Sequence replacements in a minibinder against an EpsI domain protein

The target is a bacterial methanolan biosynthesis EpsI domain-containing protein, or one domain of it: MALLGLGVAAMAWLAPPAAPPPPSEGAAIVFTDVAGWYRRTPDEAAVMTPFDLTLDGLPAGLPMQLGDWTGRTRRHDPAVDRWFRQPDVVIERTYTRPDGELVWVSAFGSRGDKSFHLFEHTPDTCYPLGGWEIESLDILRMPLGPRPLAVNRGTARGSRGQLAFMYWYVWDSPVRDAARGVLSIRVSAPVRRDAETTLAMLAEDFVPRIFPRTLPWSRF

The starting design is a 67-residue minibinder: MSLENRERAEALLDRYSERILEESGGSENARDFVGFMVRMVRRKGSDPNAVDDLNTMYDFFLRHIRK

Predicted starting complex, target first:
Amino acid sequence: MALLGLGVAAMAWLAPPAAPPPPSEGAAIVFTDVAGWYRRTPDEAAVMTPFDLTLDGLPAGLPMQLGDWTGRTRRHDPAVDRWFRQPDVVIERTYTRPDGELVWVSAFGSRGDKSFHLFEHTPDTCYPLGGWEIESLDILRMPLGPRPLAVNRGTARGSRGQLAFMYWYVWDSPVRDAARGVLSIRVSAPVRRDAETTLAMLAEDFVPRIFPRTLPWSRF
Amino acid sequence: MSLENRERAEALLDRYSERILEESGGSENARDFVGFMVRMVRRKGSDPNAVDDLNTMYDFFLRHIRK
């Protein structure tokens, strides 16, 4: 109720929320947003994915092979345990494509009283502590169906060069119940030519392999 | 206008922070949560939704952190 303090009649006329279509065989529905559980944004979306991205299904639900991308588990970063007070799910992977492109994936899932830490420690607040200067941060809306898939996207610069990054949040239900948990997902890649090319690779090749299609659904 | 929103949010933050620390016995997770609320108000306390956001955060404390 109080979530709609915008007060604009046009917002009230957006397509009313409808139940997402039932998953087809071998598919699941997840719910994405660019911001935290305490306020839904107009960029919330329902997404059909071939993978089990629930906290119970992860990490196995995200396969090590994503098309021509081959994943490797990275050495655990102990700062993750401090930032998130021992998250319930930790994914720290590098995916490589045969042409040498590289994507770092970090995903962290938490239930209950510790889930809020996932919204406290974001790339734009944590990268500067690691020596990365944030150069840009905005919302990218990928046209993956009747509603866009929206992510936070940006670039950062440090002593080792420039990286491009994206992050967003995933729930397994349209109800944001902390007991069911939330997944924070982050992808990044080193910029080789220019940031626009690297961000396009993430948005058009890598991310859609996990989040291929949005559904006609809106709570706004 | 936005100064008034910030003043309201800061007053509510003070009340909720005191309640949270009293009701939790000062547990580490409750202190972390108060810190999260403080940072939200510093960043966004002038927003028209700041008070509603604090109310939602306090409800989260009551349901999931207070034990």

The site on the target combines the aromatic residues W37, Y38, F116 and H117 with the charged R39, R85, D113 and E120, plus a loop around A178. The binder meets it with helices 2 and 3. All structures and outcomes here are inferred from computer predictions, not measured. Each round tests one replacement on the current lead, the best design so far.

1. For predicted binding, is H64Y an upgrade or a downgrade? An upgrade. On binder helix 3, histidine rests against only the target's A178. Tyrosine keeps that contact, reaches target G112 and D113, and hydrogen-bonds to D177. Its longer, hydroxyl-tipped side chain seems suited to bridging these two loops. H64Y is carried forward.

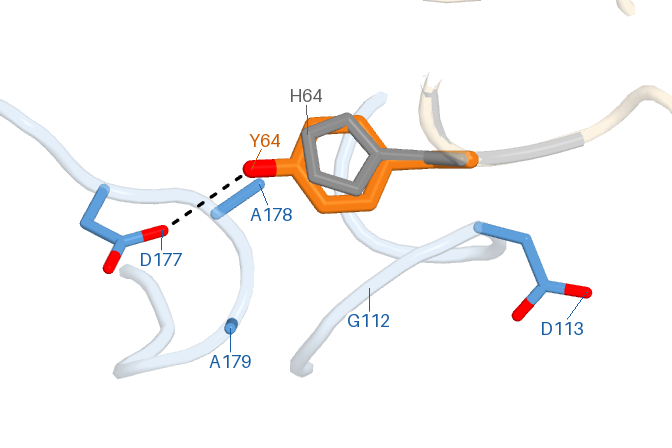
H64Y, with the old side chain in gray, the new in orange, and target G112, D113, D177, A178 and A179 in blue. Here and below, any dashes link polar atoms that lie close in one sampled model; the description keeps to bonds found in a majority of the models.

2. Does D53E count as a gain, a loss or neutral for modelled binding? A loss. On helix 3, aspartate lies against target Y38 and forms a salt bridge with target R39. Glutamate keeps the bridge but leaves Y38, and elsewhere the binder's N29 and R39 lose contacts. The extra length probably spoils the fit, and D53 stays.

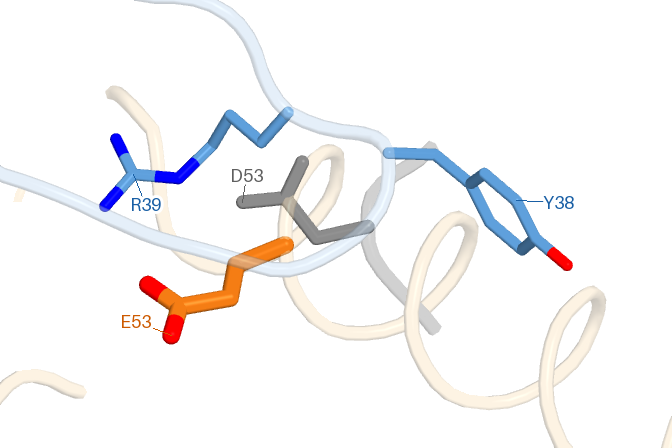
D53E beside target Y38 and R39.

3. Would you expect M57E to loosen the binder's hold? Yes, the predicted hold loosens greatly. Methionine on helix 3 nestles against target W37 and Y38, whereas the glutamate variant cannot be placed reliably. Burying a charge against those rings is likely costly. The lead keeps M57.

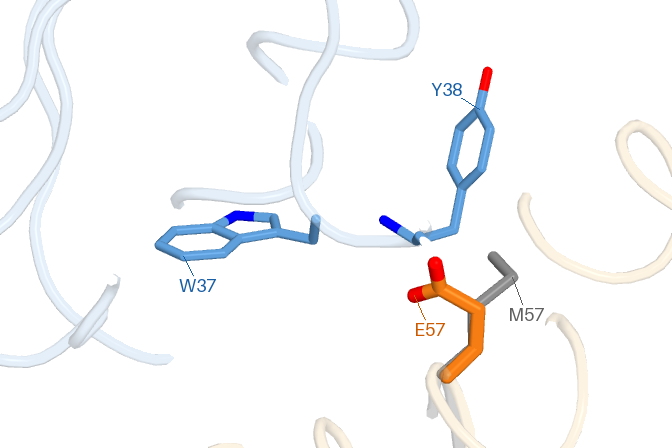
M57E beside target W37 and Y38.

4. How would F36V change the interaction? It is predicted to strengthen it greatly. Phenylalanine on helix 2 touches target W37, F116, F119 and E120, and valine retains only F116 and E120. Elsewhere, binder K44 gains a hydrogen bond to target Y38, binder Y64 trades target D113 for A179, and binder R39 stops packing against target E120. The bulky ring may have kept the helices from settling. F36V joins the lead.

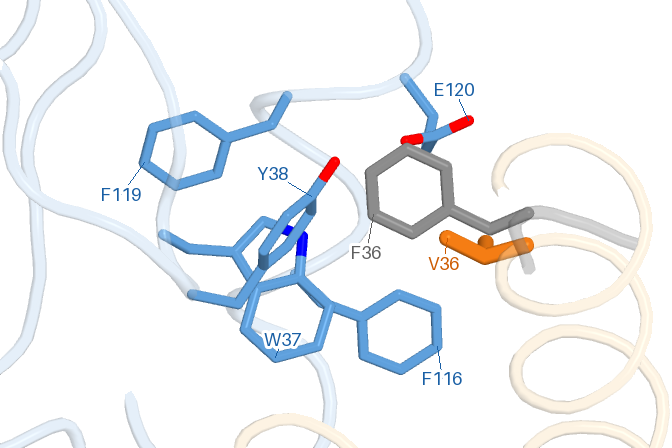
F36V among target W37, Y38, F116, F119 and E120.

5. Is F33L predicted to bind worse than the current lead? No, better. Both side chains on helix 2 contact target W37 and F116. Nearby, binder N29 moves its hydrogen bond from the backbone of target D113 to the side chain and leaves F116 for D113 and K114, while binder R39 loses its salt bridge to target E120. Leucine may allow a better fit while still covering the rings. F33L is kept.

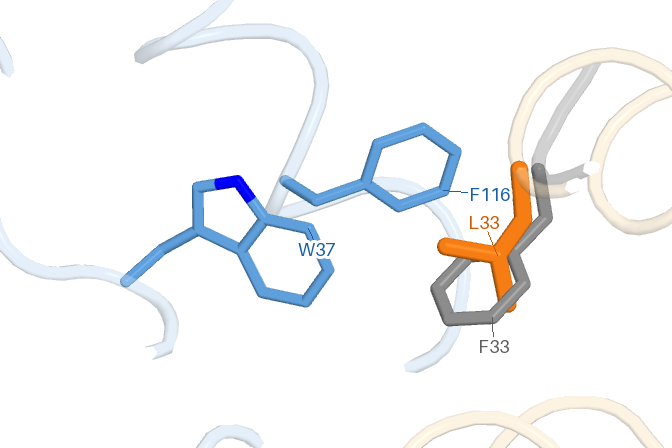
F33L beside target W37 and F116.

6. Is D53S an upgrade or a downgrade for computed binding? A downgrade. Serine still touches target Y38 but gives up aspartate's packing and salt bridge with target R39. Together with round 2, this suggests that both charge and length matter here. D53 remains.

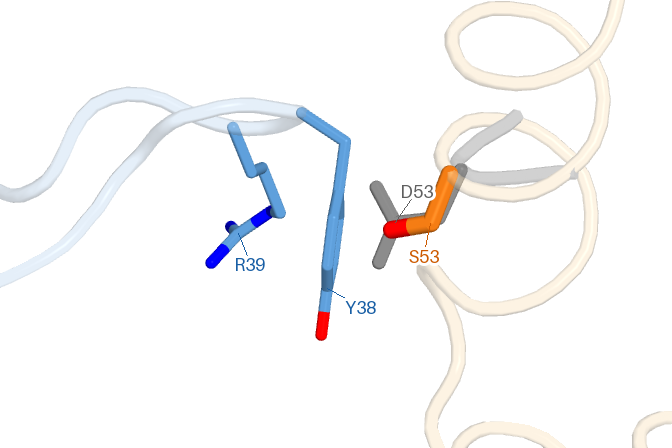
D53S with target Y38 and R39.

7. Is E28D a predicted gain, a loss or neutral? Neutral. Either acid on helix 2 lies against target R85 and forms a salt bridge with it, perhaps because the flexible arginine accommodates both lengths. The lead retains E28.

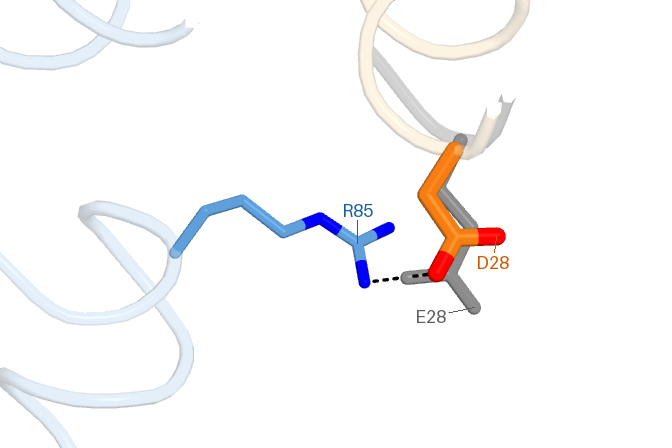
E28D beside target R85.

8. Should D32L be expected to loosen the hold on the target? Yes, sharply, in the prediction. Aspartate on helix 2 pairs with target R85, sits against F116 and H117, and hydrogen-bonds to H117. Leucine can make neither polar interaction, which may be why no dependable binding arrangement emerges. D32 stays.

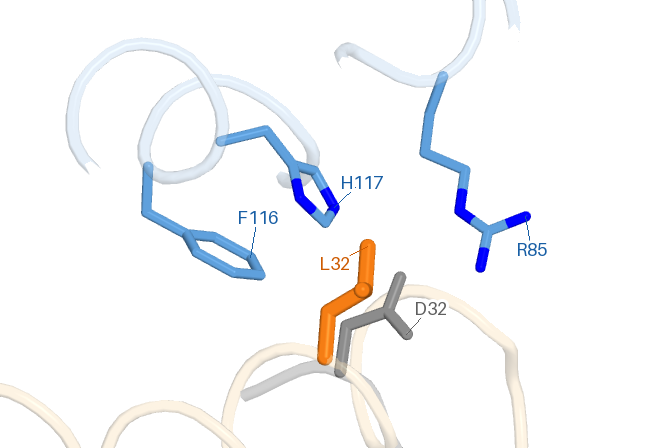
D32L laid onto the earlier design's pose, with target R85, F116 and H117.

9. What would F60A do to the interaction? It is predicted to weaken it severely. Phenylalanine on helix 3 spans target W37, D113, F116 and A178. Alanine would presumably leave a hollow between them, and the variant's position on the target becomes uncertain. F60 is retained.

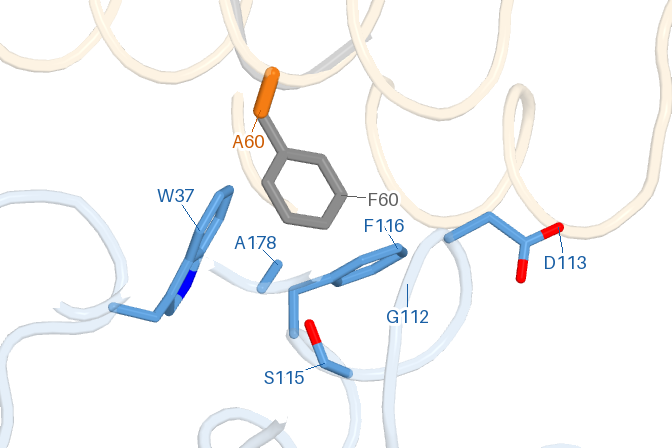
F60A laid onto the earlier design's pose, with target residues including W37, D113, F116 and A178.

10. Is Y64R worse at binding than the current lead? Yes, it is modelled as far worse. Tyrosine now lies against target G112, A178 and A179 and hydrogen-bonds to D177 and the A178 backbone. Arginine could in principle pair with D177, yet it yields no convincing complex, suggesting that charge cannot stand in for the ring. Y64 stays.

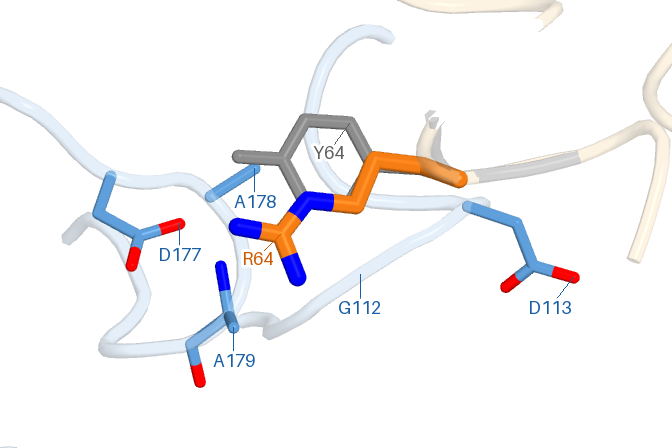
Y64R laid onto the earlier design's pose, with target G112, D113, D177, A178 and A179.

11. Does D32E upgrade or downgrade predicted binding? It is a large downgrade. Despite keeping the charge, the variant has no trustworthy placement. Aspartate's links to target R85 and H117 probably depend on its short reach as well, so the lead is unchanged.

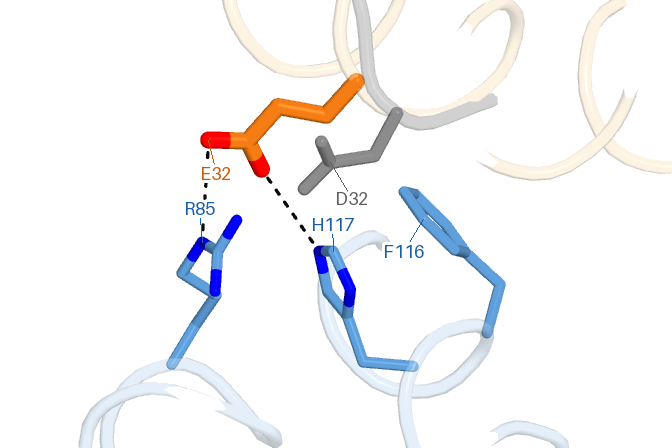
D32E beside target R85, F116 and H117.

12. Is Y64N a gain, a loss or neutral? A predicted loss. Asparagine only grazes target G112, D113 and A178, without tyrosine's hydrogen bonds. It appears too short to bridge the loops, and Y64 remains.

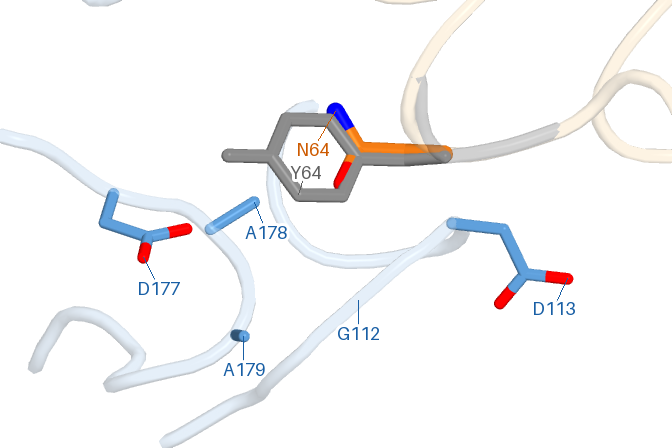
Y64N among target G112, D113, D177, A178 and A179.

13. Would F60H loosen the binder's grip? Yes, the computed grip is much looser. Histidine offers a ring, but no reliable complex is found. Being smaller and more polar than phenylalanine, it probably fills the space by target W37 and F116 poorly. F60 stays.

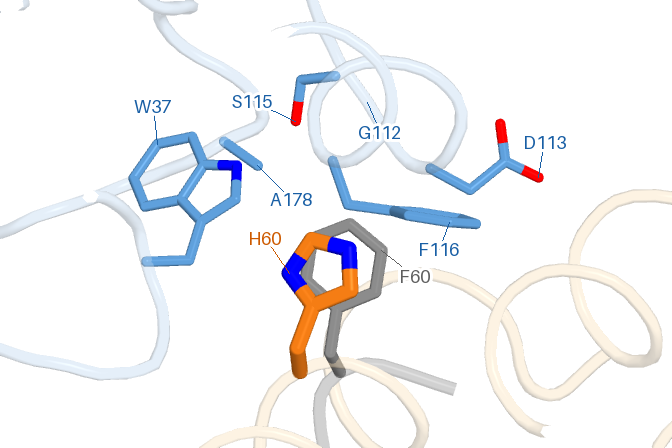
F60H with target residues including W37, D113, F116 and A178.

14. How would the binder replacement R39K alter the interaction? By prediction, it likely wouldn't. Arginine and lysine on helix 2 both merely brush target E120, so little seems to be at stake. Binder F60 loses contact with target A178 at no clear cost. The lead keeps its arginine.

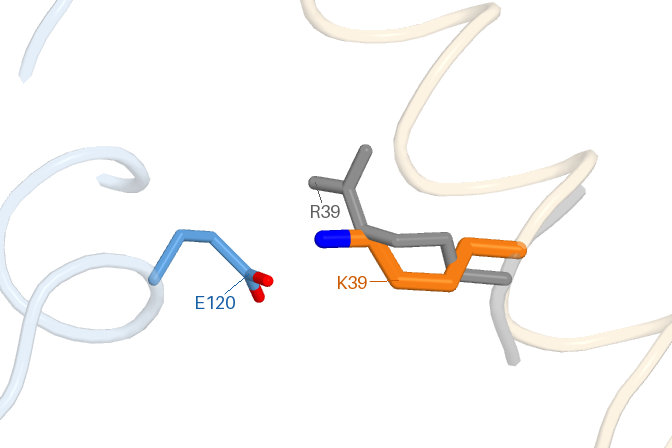
Binder R39K beside target E120.

15. Is V36P expected to bind worse than the current lead? Yes, far worse. Valine rests against target F116 and E120, while the proline variant cannot be positioned with confidence. Proline lacks the backbone hydrogen that a helix relies on and may distort helix 2. V36 is retained.

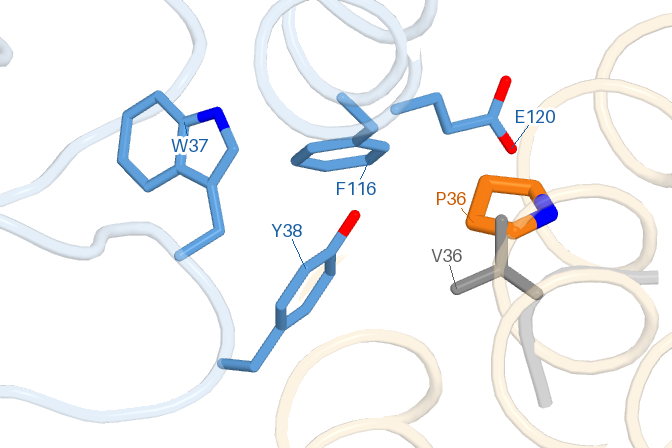
V36P among target W37, Y38, F116 and E120.

The best design overall is F33L/F36V/H64Y, with a confidently modelled interface and far better predicted binding than the start: MSLENRERAEALLDRYSERILEESGGSENARDLVGVMVRMVRRKGSDPNAVDDLNTMYDFFLRYIRK

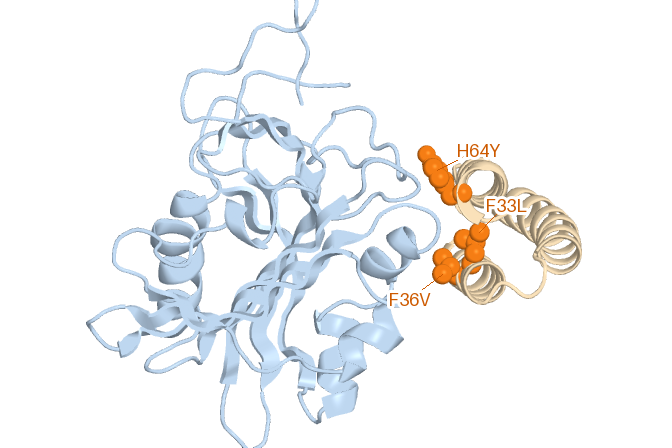
The final complex, with the target in pale blue, the binder in pale orange, and the F33L/F36V/H64Y side chains as orange spheres.

For this target, the predictions favor a hydrophobic center fitted to its W37, Y38 and F116. The binder supplies M57 and the large nonpolar ring of F60 from helix 3, while on helix 2 the smaller L33 and V36 do better than phenylalanines. At binder position 64, tyrosine is preferred over histidine, asparagine and arginine, apparently because it both covers the target's loops and hydrogen-bonds to D177.

Around that center, the predictions favor short acids, with binder D32 facing target R85 and H117, and binder D53 facing target R39. Binder positions 28 and 39 tolerate the same-charge replacements tried. The changes to avoid are lengthening or neutralizing either aspartate, placing an acid at 57, making 60 smaller or more polar, and putting proline at 36.